Editing a minibinder against GMP synthase

The target is a glutamine-hydrolyzing GMP synthase from Eubacteriales, possibly a single domain of it: MEAVRESDAILREEFARAGLDKKVWQYFTVVPDFKSVGMKNNARVFEYMVIIRVINTVDAMTASVEKVDWDVLERITERILAEVENVNRVCYDMSPKPPATIEFE

The starting binder, 78 residues long: MTREEFVRRVIRTARFYLATDSPRKKDTYLESFRSLGRRYYGEEFADDERIGNFAYRAIRLGKRGELSEESVNRLLDQ

Backbone model:
């Protein structure tokens, strides 16, 4: 899906700008295979969401969620919503491993 | 990225720029224009200064209520 590649590129650019690419273990975007309701020209539209996943580990068997600076997350969100077509929502995955996995599938 | 995709994304970004009074968000959207330009022209041929000037012209069109695929295409032809 084009949205996942474009949002991932934005995430990587902004992480490099913030120096986070050298700090965190893994970071990527996910675009789930369902649409969410949004608003465009005062009408409902259904577009995709982007989930940001940023994790660290010490032993690769567990993962903790990186506390990314809110200003960095806001800039990434703003860029995704402006630059990537068919996306109307951006989420941050707060879930550690365990109980979650790193990947969504 | 096709010309049609680029034009649509330029219009969307210009509208986001005009919808906010936040200088920080406006700066983010100016960077979005540069990112879109680099993706459309390719990083080797992109000129951030020319893309920036194009962005301000698109924003001016939006301020006048003249932002459209037709008007942005005319800017590209200049």
């Amino acid at each position: 899906m084009e949205a996942v590649r474009e949002s991932d590129a934005i995430l990587r650019e902004e992480f490099a700008r913030a120096g986070l690419d050298k700090k965190v273990w893994q970071y990527f975007t996910v675009v789930p295979d369902f649409k969410s309701v949004g608003m465009k020209n005062n009408a409902r539209v259904f577009e995709y969401m982007v989930i940001i996943r940023v994790i660290n580990t010490v032993d690769a068997m567990t993962a903790s969620v990186e506390k990314v600076d809110w200003d960095v997350l806001e800039r990434i969100t703003e860029r995704i919503l402006a630059e990537v077509e068919n996306v109307n929502r951006v989420c941050y995955d707060m879930s550690p491993k365990p109980p979650a996995t790193i990947e969504f599938e | 990225m096709t010309r049609e995709e680029f034009v649509r994304r330029v219009i969307r970004t210009a509208r986001f720029y005009l919808a906010t009074d936040s200088p920080r968000k406006k700066d983010t959207y100016l960077e979005s224009f540069r990112s879109l330009g680099r993706r459309y022209y390719g990083e080797e041929f992109a000129d951030d200064e020319r893309i920036g000037n194009f962005a301000y012209r698109a924003i001016r069109l939006g301020k006048r209520g003249e932002l459209s695929e037709e008007s942005v295409n005319r800017l590209l032809d200049q």

The site centers on a target helix bearing Asp71, Glu74, Arg75, Glu78, Arg79, Leu81, Ala82 and Glu83, and on the following loop, Val84 to Val87. The target's Glu6, Arg17, Asn41 and Glu47 lie around it, and the binder faces it with its first two helices. Every structure and outcome here is a computational prediction, and none comes from an assay. Each candidate edits the best binder so far, the current lead, and is compared with it.

1. The first edit is Arg12 to Ser, in the binder's helix 1. The arginine hydrogen-bonds to the target's backbone at Leu81 and Val87 and rests against Ala82. Think of this edit as a predicted downgrade to binding, so the starting design remains the lead. Serine makes a hydrogen bond to the target's Ala82 backbone but gives up the original ones, probably because it is too short to reach them.

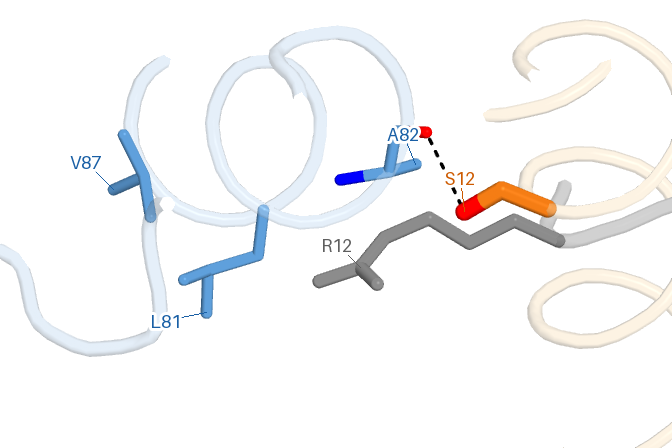
Arg12 to Ser near Leu81, Ala82 and Val87, with the old side chain gray, the new one orange and the target's residues blue. Only one of the repeated predictions is pictured each time, with dashes for its possible hydrogen bonds; some don't hold up in repeat predictions, and the text doesn't count them.

2. Phe16 to Leu in helix 1 comes with Thr28 to Ile in helix 2. The phenylalanine lies against the target's Leu81 and Ala82, while the threonine hydrogen-bonds to its Arg75 and Glu78. Introduced into the current lead, the pair produces a predicted gain in binding, and both edits are carried forward. Leu16 keeps the Ala82 contact, and Ile28 packs against Arg75 and Glu78, whose carbon-rich stems can suit a nonpolar partner. The salt bridge to Glu78 also passes from the binder's Arg24 to its Lys25. Neither edit can be credited alone.

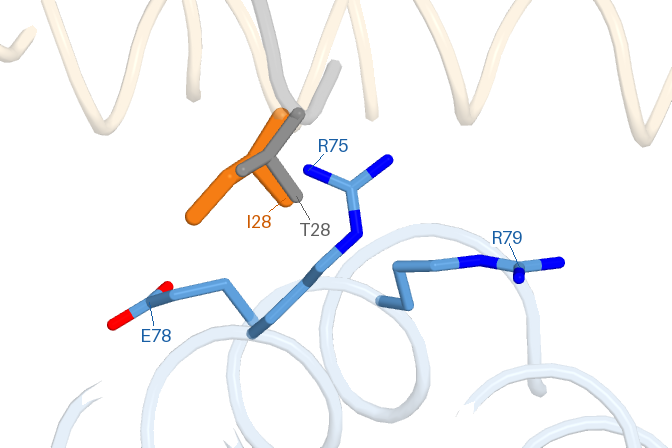
Thr28 to Ile beside the target's Arg75, Glu78 and Arg79.

3. Next is Glu5 to Ser in helix 1, where the glutamate sits close to the target's Glu85, another negative charge. In the modelled complex this is an affinity-enhancing change, and the variant becomes the lead. Ser5 hydrogen-bonds to Glu85, so the likely benefit is that a repulsion gives way to a favorable polar contact.

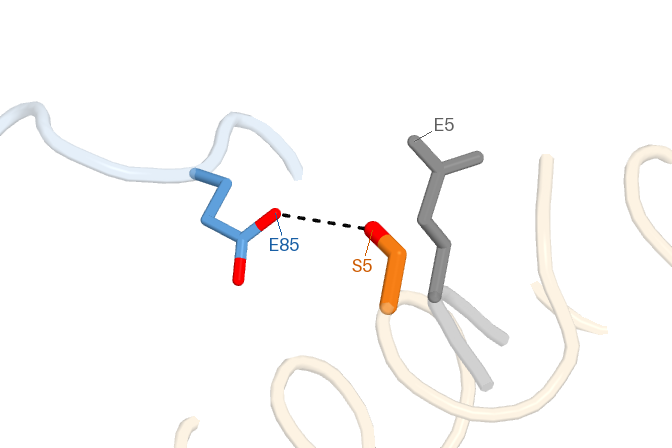
Glu5 to Ser beside the target's Glu85.

4. This candidate changes Arg12 to Tyr. In the current lead, the arginine forms a salt bridge with the target's Glu47 as well as its backbone bonds to Leu81 and Val87. It would seem that tyrosine leaves predicted affinity lower, and the arginine stays. The ring settles against the target's Ala82, while the binder's Thr13 and Tyr29 lose their contacts there. Bulk apparently cannot replace a charged group that donates hydrogen bonds, and it may crowd the neighbors.

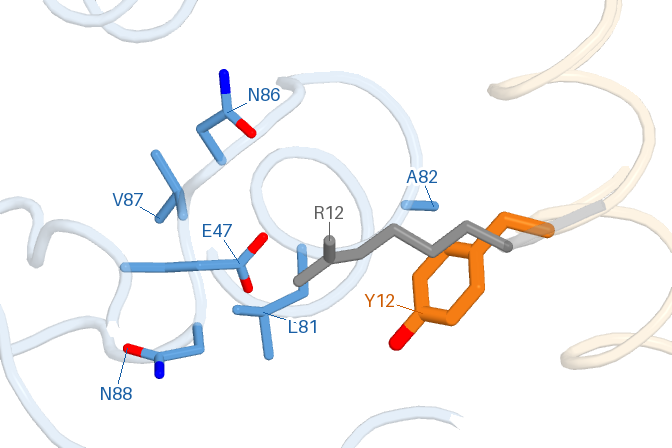
Arg12 to Tyr among the target's Glu47, Leu81, Ala82 and Val87.

5. In helix 2, the edit is Ser35 to His. The serine hydrogen-bonds to the target's Arg79 and Glu83. Think of histidine as a predicted upgrade to binding, one that is carried forward. Its ring lies against the same two side chains, and covering more of their surface plausibly outweighs the lost hydrogen bonds, for which water would compete anyway.

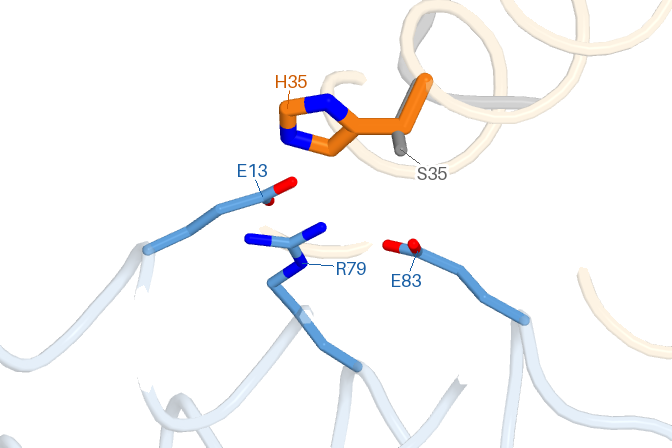
Ser35 to His near the target's Glu13, Arg79 and Glu83.

6. Ile28 to Asn replaces the side chain that rests on the target's Arg75 and Glu78. Introduced into the current lead, it produces a large loss in computed binding and is dropped. Asparagine still touches Arg75 and makes hydrogen bonds with both residues, but the binder's Lys25 loses its salt bridge to Glu78 and its Tyr29 loses a hydrogen bond there. The new polar contacts seem to come at the expense of a better arrangement around that glutamate.

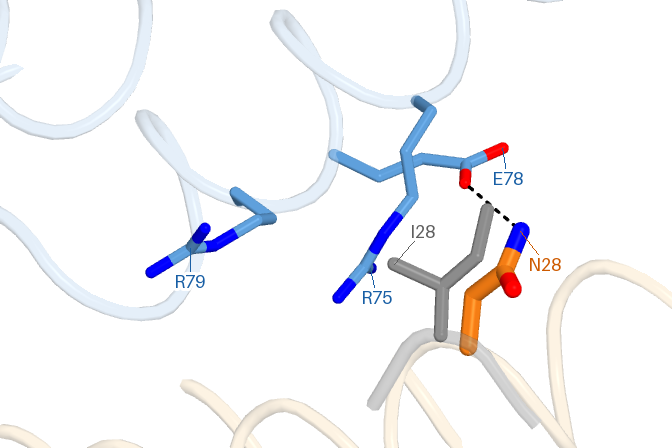
Ile28 to Asn beside the target's Arg75, Glu78 and Arg79.

7. His35 to Gly removes the ring lying on the target's Arg79 and Glu83. For the modelled complex this is an affinity-reducing change, so histidine is retained. Glycine hardly reaches either residue, and farther off the binder's Arg12 loses its links to the target's Glu47 and Val87. Lost packing is the simplest explanation, though glycine also tends to loosen a helix.

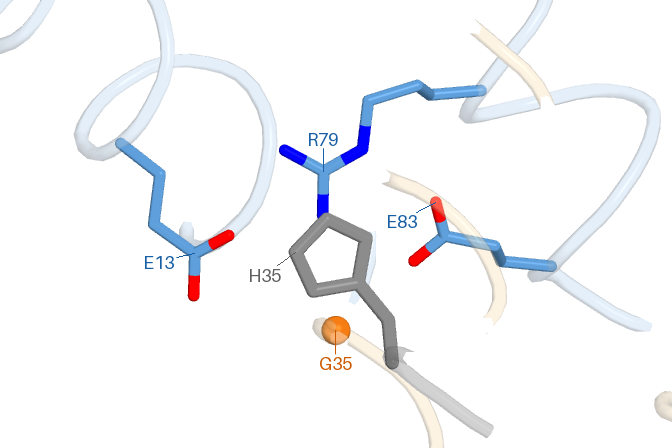
His35 to Gly near the target's Glu13, Arg79 and Glu83.

8. Arg9 to His is paired with Lys25 to Ile. The arginine forms a salt bridge with the target's Glu6 and hydrogen-bonds to its Glu83 backbone, and the lysine lies along Glu78 and pairs with its charge. It would seem that these edits leave predicted affinity much lower, and neither is kept. The variant cannot be placed reliably on the target, so there are no new contacts to read. Both edits remove a positive charge facing a glutamate, but their shares of the loss are unknown.

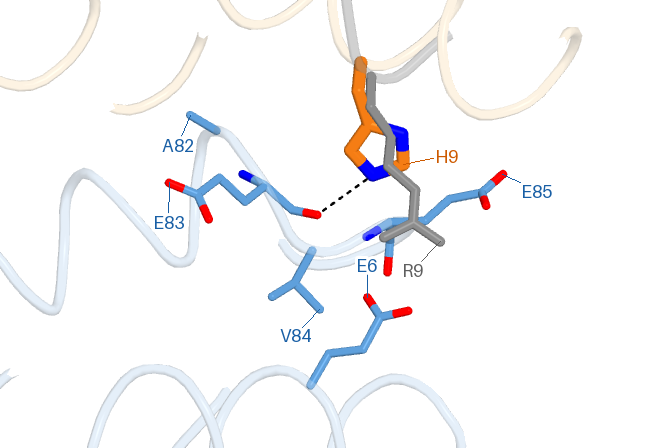
Arg9 to His near the target's Glu6, Glu83 and Glu85.

9. Arg15 to Asn comes with Ile28 to Arg. The binder's Arg15 only grazes the target's Asn41, whereas Ile28 packs against Arg75 and Glu78. Think of the pair as a major downgrade to predicted binding, leaving the lead unchanged. Asn15 has no lasting contact. Arg28 forms a salt bridge with Glu78 but sits near the like-charged Arg75, and the binder's Lys25 and Tyr29 again lose their polar links to Glu78. That echo of Asn28 casts suspicion on position 28, without clearing Asn15.

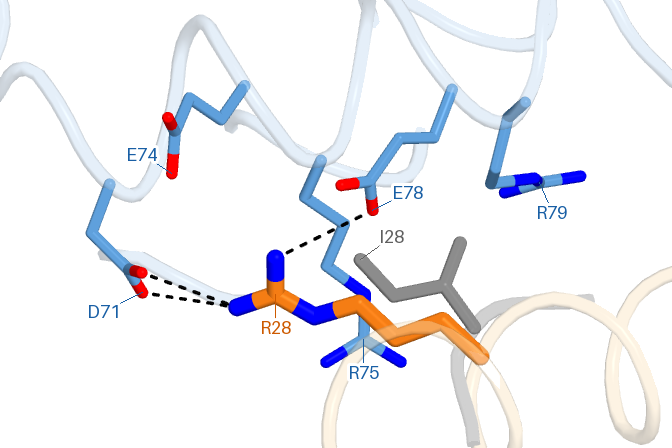
Ile28 to Arg among the target's Glu74, Arg75, Glu78 and Arg79.

10. The edits here are Leu16 to Asp and Arg39 to Tyr. In the current lead, the leucine touches the target's Leu81 and Ala82, and the arginine lies against Glu6 in a salt bridge. Together the edits produce a steep loss in predicted binding and are discarded. No dependable binding geometry emerges. Putting a carboxylate on a nonpolar patch could be costly, as could removing a partner of Glu6, and this candidate cannot separate the two.

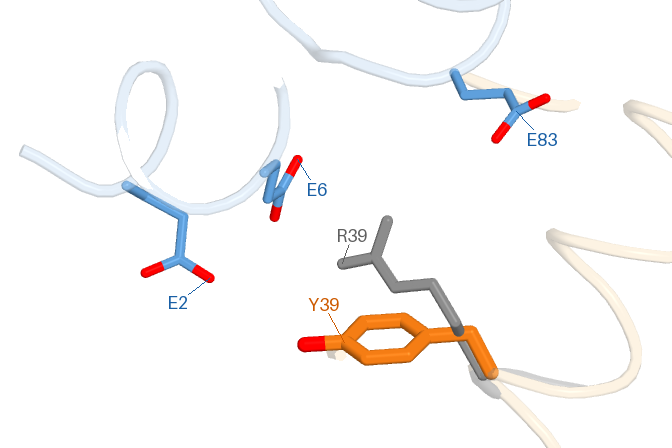
Arg39 to Tyr, laid onto the lead's pose, near the target's Glu2, Glu6 and Glu83.

11. Arg9 to Glu reverses the charge of the residue that engages the target's Glu6 and the Glu83 backbone. The variant is predicted to be strongly affinity-reducing and is set aside. Its position on the target is uncertain, but this time a single edit is responsible. Glutamate can supply neither of arginine's interactions and would presumably be repelled by the surrounding acids.

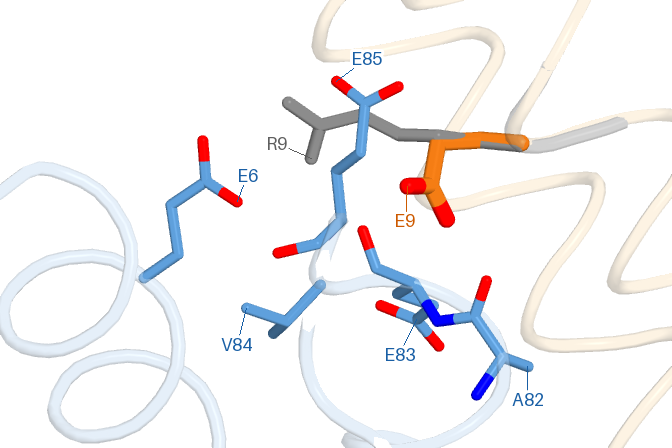
Arg9 to Glu, laid onto the lead's pose, near the target's Glu6, Glu83 and Glu85.

12. Ile28 to Gln is combined with His35 to Asp. The isoleucine covers the target's Arg75 and Glu78, and the histidine its Arg79 and Glu83. It would seem that the combination leaves computed affinity far lower, so the lead stands. Without a trustworthy model of the complex, I can only suggest that glutamine disturbs the contacts around Glu78, or that aspartate sits badly beside Glu83.

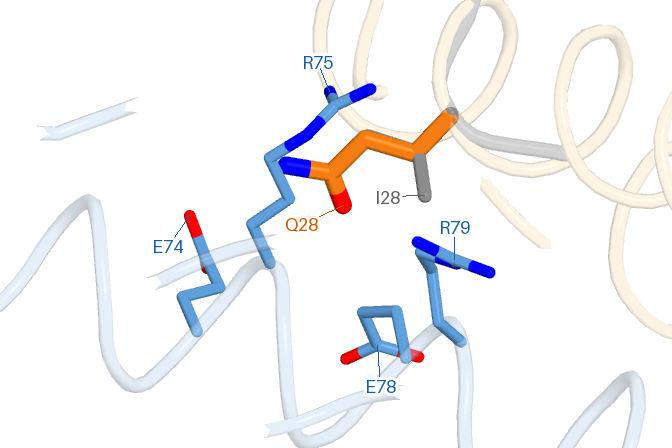
Ile28 to Gln, laid onto the lead's pose, near the target's Arg75, Glu78 and Arg79.

13. The same positions change again, Ile28 to Leu and His35 to Leu, over the target's Arg75, Glu78, Arg79 and Glu83. Think of this as a severe downgrade to predicted binding, with neither edit retained. No convincing placement is found, so contacts cannot explain it. Nonpolar character alone appears insufficient at one or both positions, and isoleucine's branching or histidine's flat, polar ring may matter.

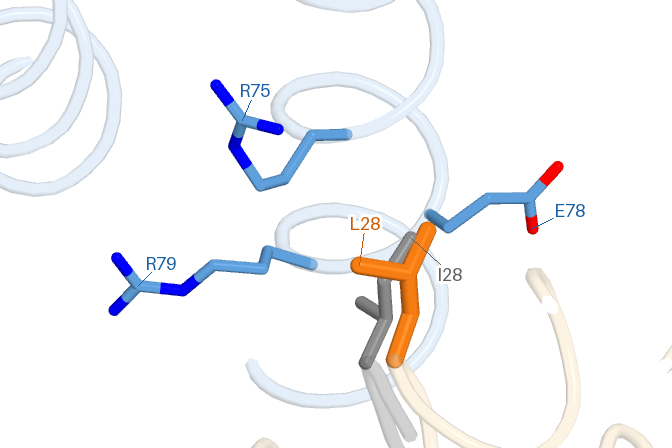
Ile28 to Leu beside the target's Arg75, Glu78 and Arg79.

14. Arg12 to Met alters the residue that now pairs with the target's Glu47 and hydrogen-bonds to the Val87 backbone. Introduced into the current lead, it produces a predicted loss in binding and is not adopted. Methionine merely brushes the target's Leu81 and Ala82. It has much of arginine's length, so taken with serine and tyrosine it suggests that the guanidinium tip is what counts.

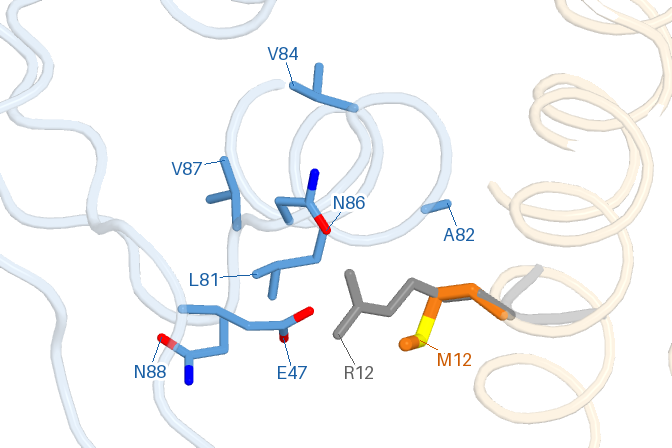
Arg12 to Met among the target's Glu47, Leu81, Ala82 and Val87.

15. The next edit is Tyr29 to Thr in helix 2. The tyrosine hydrogen-bonds to the target's Glu78 and lies across both Glu78 and Ala82. In the modelled complex this is a sharply affinity-reducing change, and tyrosine stays. Threonine makes no consistent contact with the target. It has a hydroxyl too, but probably lacks the reach to deliver it and the surface to replace the ring.

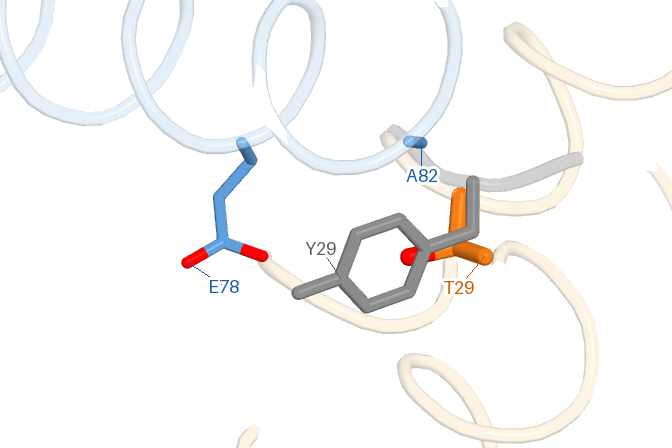
Tyr29 to Thr beside the target's Glu78 and Ala82.

16. Thr13 to Lys is tried with Arg15 to Asn, both in helix 1. The threonine fits against the target's Ala82 and hydrogen-bonds to its backbone, while the arginine scarcely meets Asn41. It would seem that the pair leaves predicted affinity much lower, and it is dropped. The complex is too uncertain to interpret. Lysine may be too long for the spot, but Asn15 also appears in candidate 9 and is never tested alone, so it could contribute to both losses.

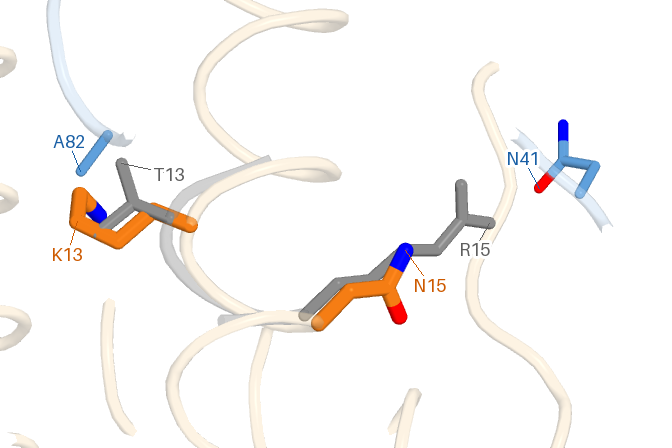
Thr13 to Lys and Arg15 to Asn, with the target's Ala82 and Asn41.

17. Arg8 to Thr accompanies Ser32 to Asp. The arginine forms a salt bridge with the target's Glu85, and the serine nestles against Glu83 and hydrogen-bonds to it. Think of these edits as a large predicted downgrade to binding, which leaves the lead as it is. The variant has no well-defined position on the target. The missing salt bridge, a new negative charge beside Glu83, or both could be responsible.

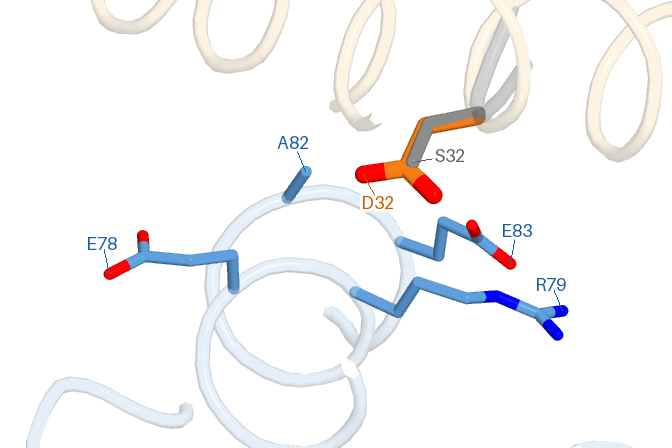
Ser32 to Asp, laid onto the lead's pose, near the target's Glu78, Arg79, Ala82 and Glu83.

The best design overall is candidate 5, which carries Glu5 to Ser, Phe16 to Leu, Thr28 to Ile and Ser35 to His. It is predicted to bind far better than the starting design, with a confidently modelled interface.

Its sequence: MTRESFVRRVIRTARLYLATDSPRKKDIYLESFRHLGRRYYGEEFADDERIGNFAYRAIRLGKRGELSEESVNRLLDQ

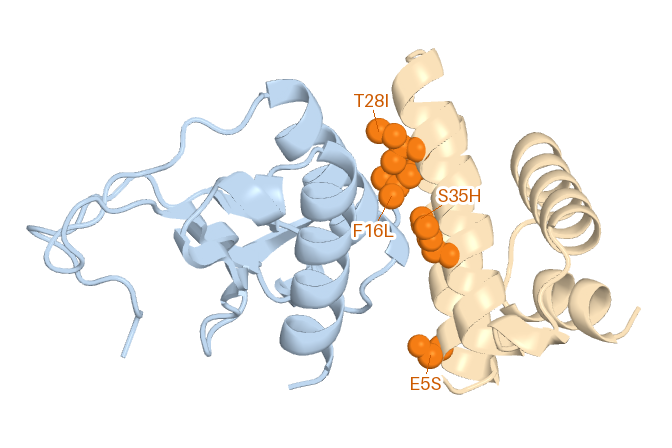
The final complex, with the target pale blue, the binder pale orange and the side chains that differ from the start as orange spheres.

Against this largely acidic site, the predictions favor long, positive side chains placed where they can reach a glutamate. The evidence is clearest for the binder's Arg9 and Arg12, which pair with the target's Glu6 and Glu47 and also bond to its backbone. The binder's Arg8, Arg24, Lys25 and Arg39 meet Glu85, Glu74, Glu78 and Glu6 respectively, though none is tested alone. Small hydroxyl side chains fill the closer spots, with Ser5 at the target's Glu85, Thr13 at Ala82 and Ser32 at Glu83.

Along the target's helix, the predictions favor well-fitted packing: Tyr29 across Glu78 and Ala82, Ile28 over Arg75 and Glu78, and His35 over Arg79 and Glu83, with Leu16 on Leu81 and Ala82 and Leu36 against Glu83. They argue against acids at binder positions 5 and 9, replacing Arg12, shrinking residues 29 or 35, and putting a polar group at 28 that disrupts its neighbors' hold on Glu78. Charge has to be matched locally, since the binder's Glu31 is well placed beside the target's Arg17 and Arg75.